# Tuning a nanobody against a WGR domain

A glutamate on one of the target's helices stands out at this site, holding the starting nanobody's CDR2 loop through side-chain and backbone hydrogen bonds. The target is a WGR domain-containing protein from Gammaproteobacteria. Every structure and outcome here is computed, not measured.

Target: MLSTWTKIEPTRNCYRFYAISLADDLFNAYVVSCAWGRIGAKKFRRKVVVFNSLEEAMTKIKYEESLRLKHQYQPA

Starting nanobody: QVQLVESGGGLVQVGGSLRLSCVVSGSIDFTGSMGWYRQAPGKRREMVADITFSGFTFYAGSVKGRFTISRDNAKKTSYLQMNNVKPEDTGVYYCRLYPSPPYWGQGTQVTVSS

In silico complex, binder last:
């Protein structure tokens, strides 16, 4: 599962993205990957967190989505 | 004031299908996660399904593959599609809207008959 968020404010030269993904692995782990940066740039930042339960992974996703909304991002 | 109204509950035969709806009204941004919970007589209220604002879904093991949660953010509505229902799915189904404090609906009864 993947969601992408954008914050585009041209008057402030703000063109940012934030991507969240959730995947299972073969070891019953739940992998939450976050990637973010400037839209169109060659480089971006990434963080991966592994959880032993789906509940914990969902809590992380909810938290990251709440921050995106608080900072005026919109789902794309 | 925020209000959650569930609908779509009722009597359904084993193996049948039912669709629950939860409409959120009032002066709130509809940006939180939504969930469906259920409570059978003599049991604790349990999570059935959860959906984030952007559409990540999470299901209790007992309903995975049979139930589908969805949301329509423009209509401020969450849906629970219940397929292949079983007697153990009988209970009062509650809609929940996050964040804290969580908002709850008043519940809708689902009864699965053989």
């Amino acid at each position: 599962m993947l969601s992408t968020w954008t914050k585009i404010e041209p008057t402030r030269n703000c063109y940012r993205f934030y991507a969240i993904s959730l995947a299972d692995d073969l070891f019953n782990a739940y992998v939450v990957s976050c990637a973010w940066g400037r839209i169109g740039a060659k480089k971006f930042r990434r963080k991966v967190v592994v959880f032993n339960s789906l509940e914990e992974a969902m809590t992380k996703i909810k938290y990251e989505e709440s921050l995106r909304l608080k900072h005026q991002y919109q789902p794309a | 004031q925020v209000q959650l109204v569930e609908s779509g509950g009722g009597l359904v035969q084993v193996g049948g299908s039912l669709r629950l709806s939860c409409v959120v009204s009032g002066s709130i941004d509809f940006t939180g996660s939504m969930g469906w919970y259920r409570q059978a007589p003599g049991k604790r209220r349990e999570m059935v399904a959860d959906i984030t604002f952007s559409g990540f879904t999470f299901y209790a093991g007992s309903v995975k593959g049979r139930f589908t949660i969805s949301r329509d953010n423009a209509k401020k509505t969450s849906y629970l599609q219940m397929n292949n229902v079983k007697p153990e799915d009988t209970g009062v189904y509650y809609c929940r809207l996050y964040p804290s404090p969580p908002y709850w609906g008043q519940g809708t009864q689902v009864t699965v008959s053989s």

Numbering runs sequentially along each chain, without an antibody scheme. Mutations are always in the nanobody, and each candidate modifies the incumbent, the best design so far.

## Candidate 1

D50 forms a salt bridge with target K62, T52 hydrogen-bonds to target E65, and F58 rests against target L54, E55 and M58. What does D50N/T52I/F58I do?

It is expected to hurt greatly, and no reliable pose emerges. Losing a charge and a hydroxyl probably leaves the helix's charged residues without partners.

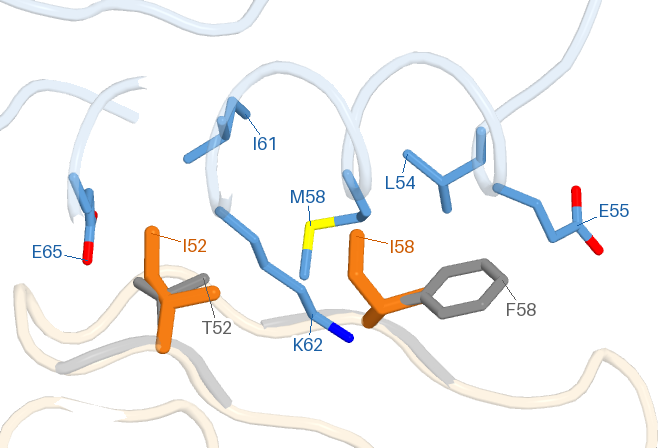
T52I/F58I is overlaid on the earlier pose near target M58 and E65, with old side chains gray, new ones orange and target residues blue. In every panel, a dashed line is a polar contact in that particular model; the description keeps to bonds found in a majority of the models.

## Candidate 2

S54 hydrogen-bonds to target S3 and E65, while T57 grazes target M1 and M58. How does T52R/S54L/T57Y fare?

The calculation strongly disfavors it and cannot place it confidently. Long side chains may crowd the space where two small hydroxyl residues met the glutamate.

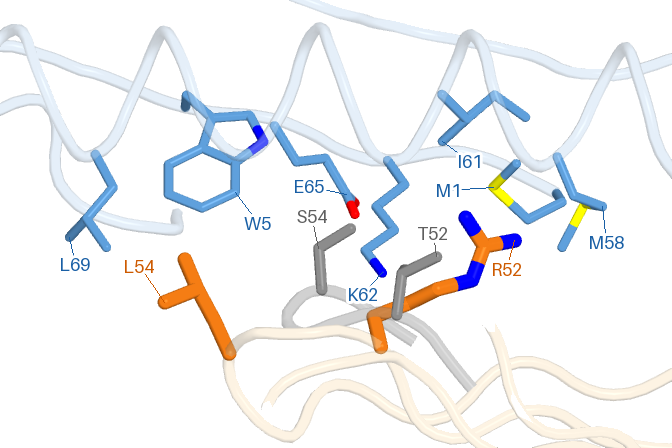
T52R/S54L appears beside target W5 and E65.

## Candidate 3

F56 nestles between the target's strands and helix, touching M1, L2, S3, I20, S21, L22 and I61. In CDR3, Y98 brushes target K62. What about S54T/F56P/Y98H?

This is a far poorer predicted binder, with an uncertain pose. Proline could both vacate that largely hydrophobic patch and distort the loop.

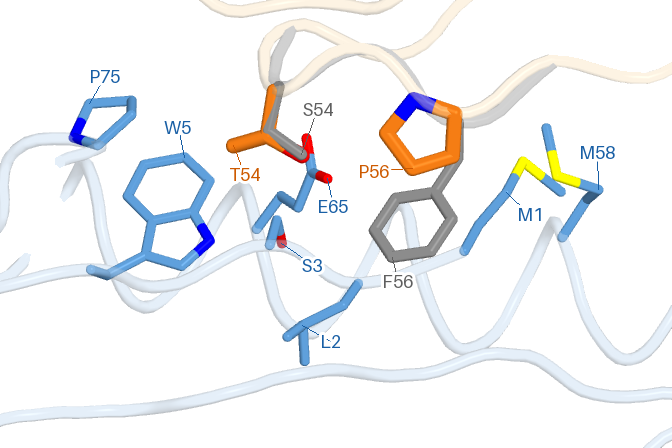
S54T/F56P is overlaid on the earlier pose near target M1, S3 and E65.

## Candidate 4

T31, in CDR1, leans on target L69. What follows from T31W/T52A/F58W, which also alters two helix contacts in CDR2?

By the model, binding becomes much less likely, and the placement is unreliable. Alanine cannot hydrogen-bond through its side chain, and the tryptophans may be too bulky.

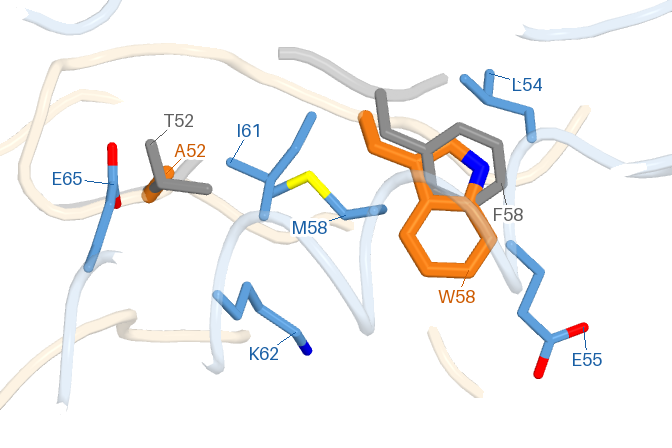
T52A/F58W is shown with target M58 and E65.

## Candidate 5

F53 lies against target W5, L69 and P75, and its backbone bonds to target E65. What does F53Y do?

It is expected to hurt. No dependable pose results, so contacts cannot explain the cost of the added hydroxyl.

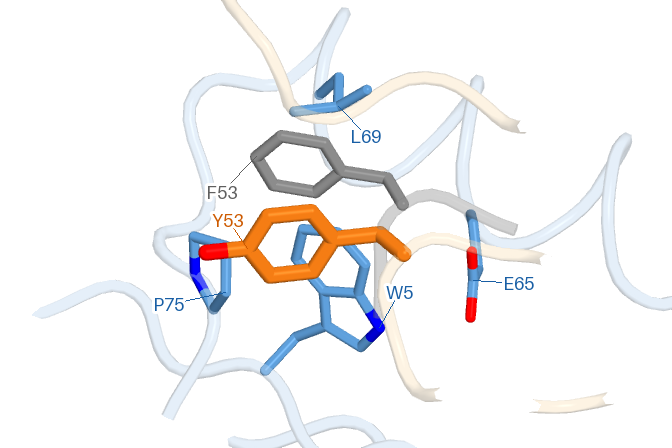
F53Y appears among target W5, L69 and P75.

## Candidate 6

T52S/F53Y/Y98D alters a hydrogen-bond partner of target E65, the neighboring ring, and a light contact with target K62. How does it compare?

It is a far better predicted binder and becomes the incumbent. S52 keeps the hydrogen bond, Y53 keeps phenylalanine's contacts, D98 has no steady partner, and F56 loses target L2. These contacts do not explain the gain. Since F53Y alone was disfavored, T52S, Y98D or the combination presumably matters.

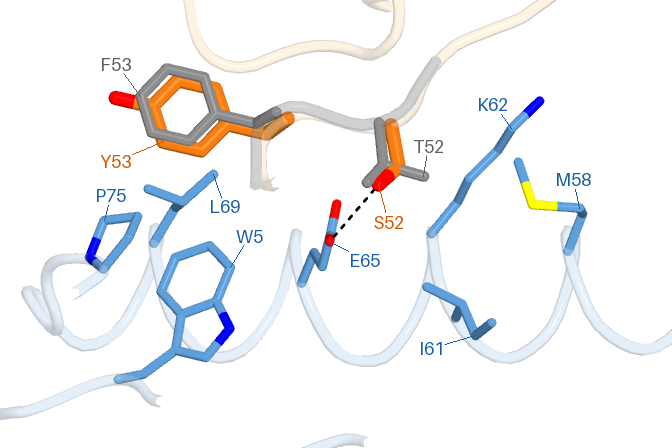
T52S/F53Y is shown with target W5, E65 and L69.

## Candidate 7

D50, S52 and F58 all meet the target helix, at K62, E65 and around M58 respectively. What comes of D50E/S52N/F58L?

The calculation heavily disfavors it, leaving its pose unresolved. These substitutions keep their general chemistry, so exact length and shape may matter here.

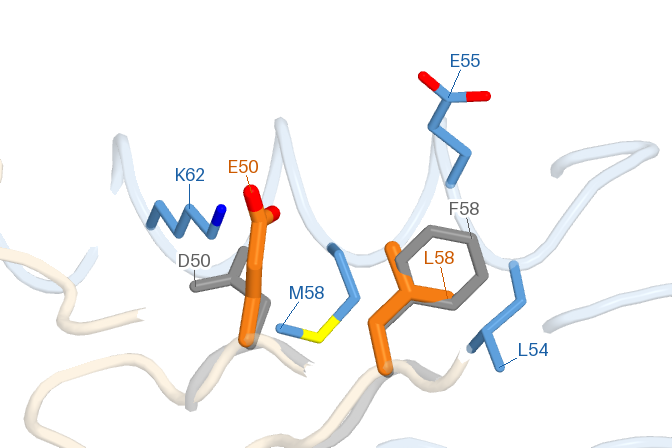
D50E/F58L is overlaid on the earlier pose near target M58 and K62.

## Candidate 8

S33, in CDR1, sits against target K62. How does S33R/S52G/F58W, which also changes partners of target E65 and M58, perform?

The model finds it much less likely to bind and gives no trustworthy pose. Arginine might repel the lysine, while glycine surrenders a hydrogen bond.

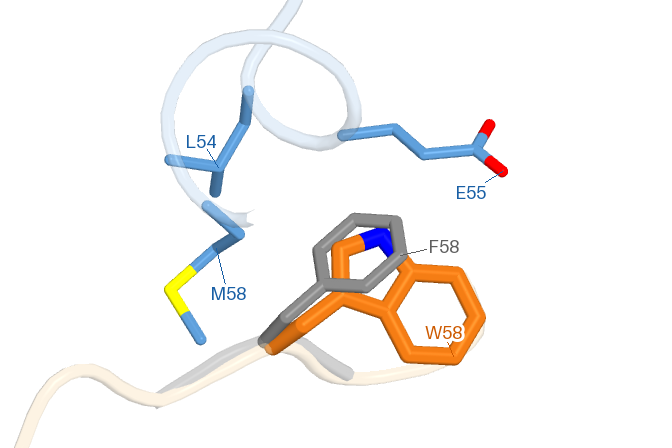
F58W is overlaid on the earlier pose beside target L54, E55 and M58.

## Candidate 9

S52 bonds to target E65, Y53 covers target W5, L69 and P75, and D98 has no steady contact. What does S52T/Y53K/D98Y do?

It is expected to hurt badly, and docking is uncertain. Two mutations restore starting residues, and lysine probably suits the hydrophobic patch less than a ring does.

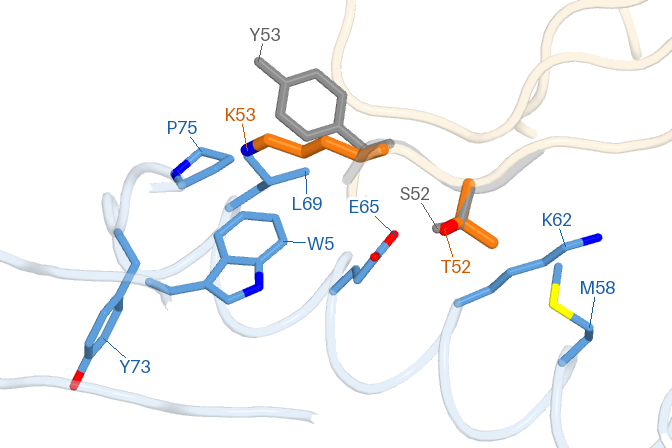
S52T/Y53K is overlaid on the earlier pose near target W5, E65 and L69.

## Candidate 10

S33 still contacts target K62. What happens with S33V alone?

A far poorer predicted binder results, without a convincing pose. Valine's branched, nonpolar side chain may crowd the lysine.

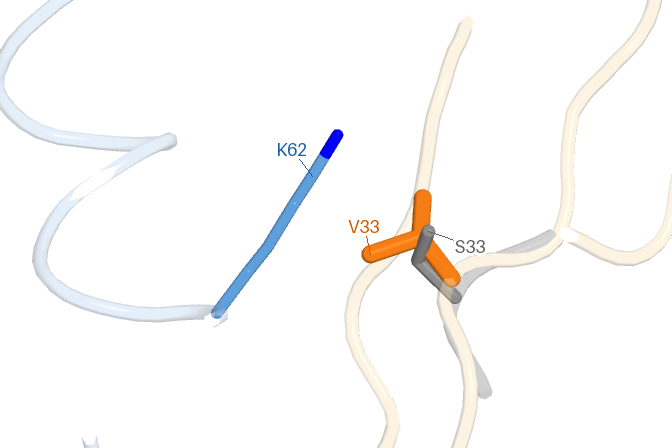
S33V is overlaid on the earlier pose beside target K62.

## Candidate 11

Y53 and S54 both touch target W5 and E65, while F56 lies among target residues including I20, L22 and I61. How does Y53D/S54T/F56W fare?

It is strongly disfavored by the calculation, with no settled placement. Aspartate brings negative charge near the glutamate, and tryptophan may overfill phenylalanine's space.

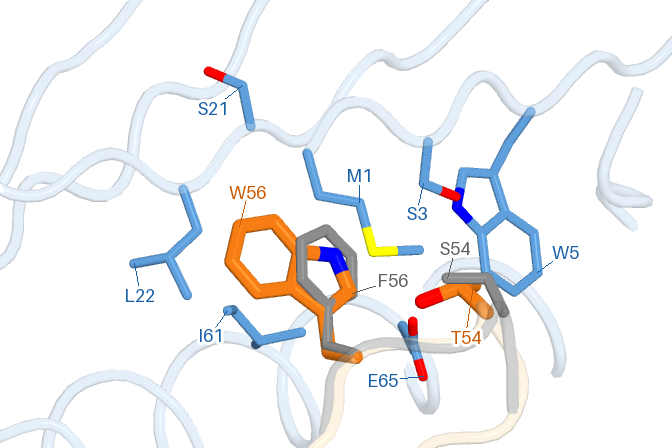
S54T/F56W is overlaid on the earlier pose near target S3, L22 and I61.

## Candidate 12

S33G removes the serine side chain that rests on target K62. What is the effect?

It is expected to help, and this candidate becomes the incumbent. G33 only grazes the lysine, which now forms a salt bridge with nanobody D98. The extra room probably lets the charges meet, consistent with valine's poor showing.

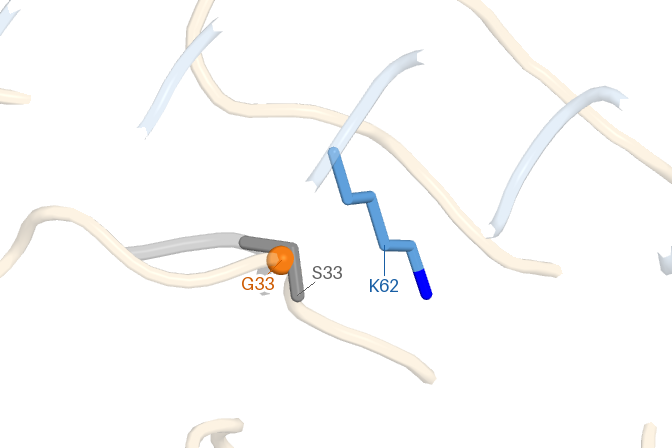
S33G appears next to target K62.

## Candidate 13

T31 touches target L69, F56 occupies the patch around target L22, and F58 covers target L54, E55 and M58. What about T31V/F56I/F58N?

Binding is far less likely, by the model, and the pose is doubtful. Isoleucine may fail to replace the broad ring at 56, though no mutation is isolated.

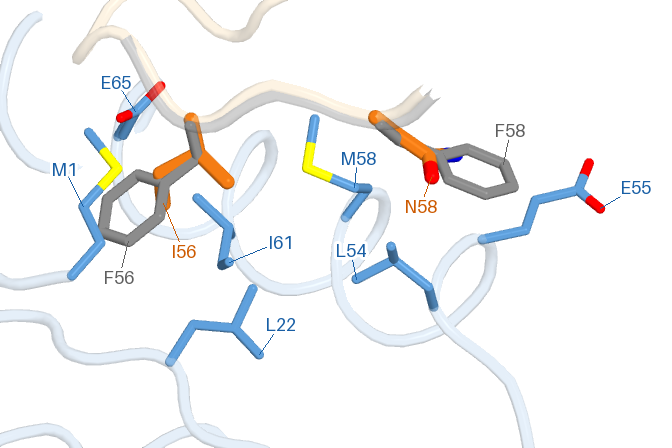
F56I/F58N is overlaid on the earlier pose near target L22, M58 and I61.

## Candidate 14

S54 bonds to target S3 and E65, and T57 skims target L54 and M58 beside nanobody F58. What does S54I/T57E/F58N do?

The calculation disfavors it by a wide margin and finds no firm pose. Losing the hydroxyl at 54 is one plausible cause.

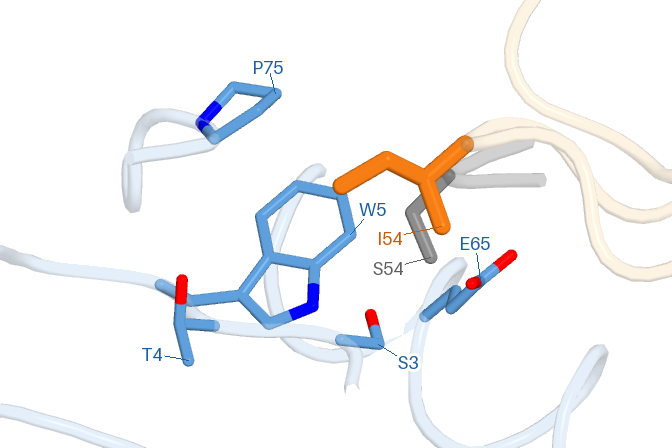
S54I is shown with target S3, W5 and E65.

## Candidate 15

T31 rests on target L69. How does T31I compare?

Predicted binding is about the same, so the incumbent stays. I31 only brushes the leucine, while nanobody F30 gains target S66, L69 and K70. S54 loses target W5, and F56 loses target I20 and S21, so gains and losses may cancel.

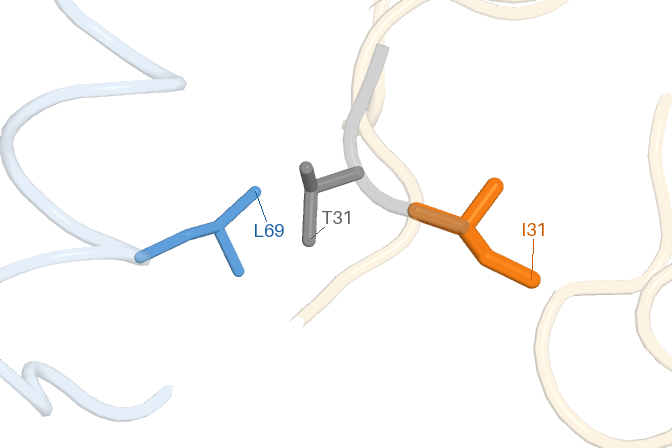
T31I appears beside target L69.

## Candidate 16

G33 grazes target K62, D50 pairs with it, and Y53 covers target W5, L69 and P75. What follows from G33T/D50G/Y53G?

It is a much poorer predicted binder that the model cannot reliably position. Threonine may crowd the lysine, while the glycines give up a salt bridge and an aromatic surface.

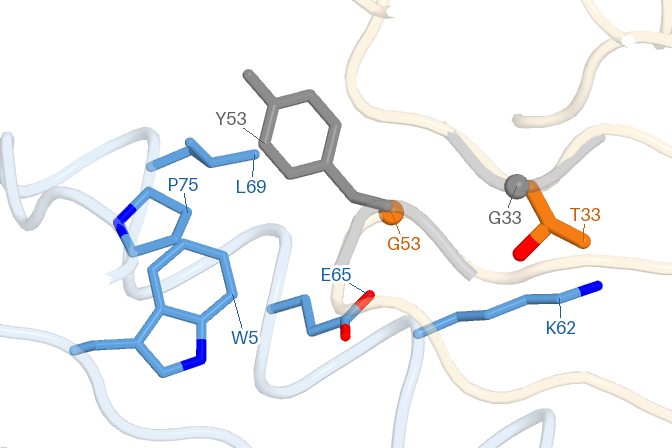
G33T/Y53G is overlaid on the earlier pose near target W5, K62 and L69.

## Candidate 17

T57 skims target L54 and M58, F58 covers both plus target E55, and P99 in CDR3 has no steady contact. How does T57I/F58N/P99G fare?

The calculation favors it, making it the incumbent. I57 stays a light contact, N58 keeps only target L54, and G99 remains unengaged. Nanobody D98 now also presses against target K62, although nanobody R96 brings a like charge close. Glycine might let CDR3 settle, but credit cannot be assigned. F58N, present in two losing candidates, is evidently tolerable in this combination.

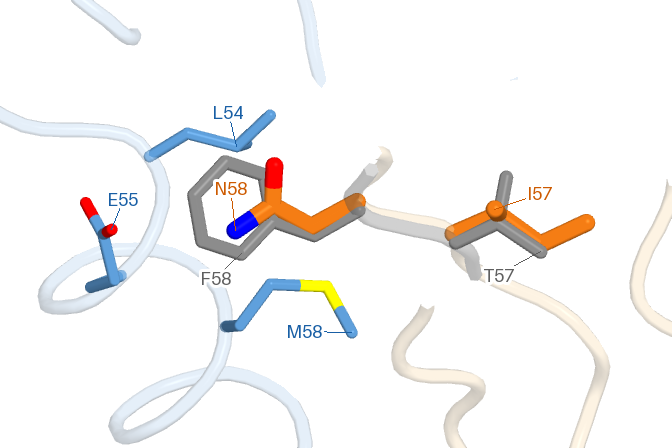
T57I/F58N is shown with target L54, E55 and M58.

## What the predictions favor

Candidate 17 is the best overall, carrying S33G/T52S/F53Y/T57I/F58N/Y98D/P99G. It is a far better predicted binder than the start, with a confidently modelled interface.

Final nanobody: QVQLVESGGGLVQVGGSLRLSCVVSGSIDFTGGMGWYRQAPGKRREMVADISYSGFINYAGSVKGRFTISRDNAKKTSYLQMNNVKPEDTGVYYCRLDGSPPYWGQGTQVTVSS

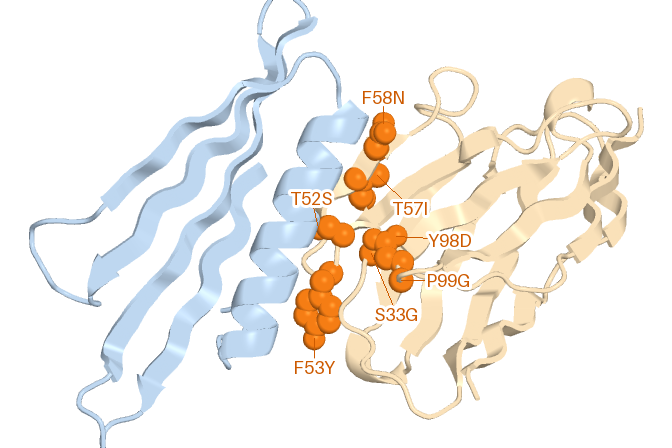
The final complex shows the target in pale blue, the nanobody in pale orange, and side chains differing from the start as orange spheres.

The predictions favor small hydroxyl residues at nanobody positions 52 and 54 to meet target E65, with serine at both in the best design. Target K62 appears to want aspartates at 50 and 98, and room left by glycine at 33. Aromatic rings suit 53, against target W5, L69 and P75, and 56, where phenylalanine sits among target I20, L22 and I61. Positions 31, 57 and 58 seem more forgiving.

The calculations argue against added bulk at 33, large side chains at 52 and 54, removing the charge at 50, and abandoning the rings at 53 and 56. Apart from position 33, these warnings rest on combined mutations, so each remains an inference.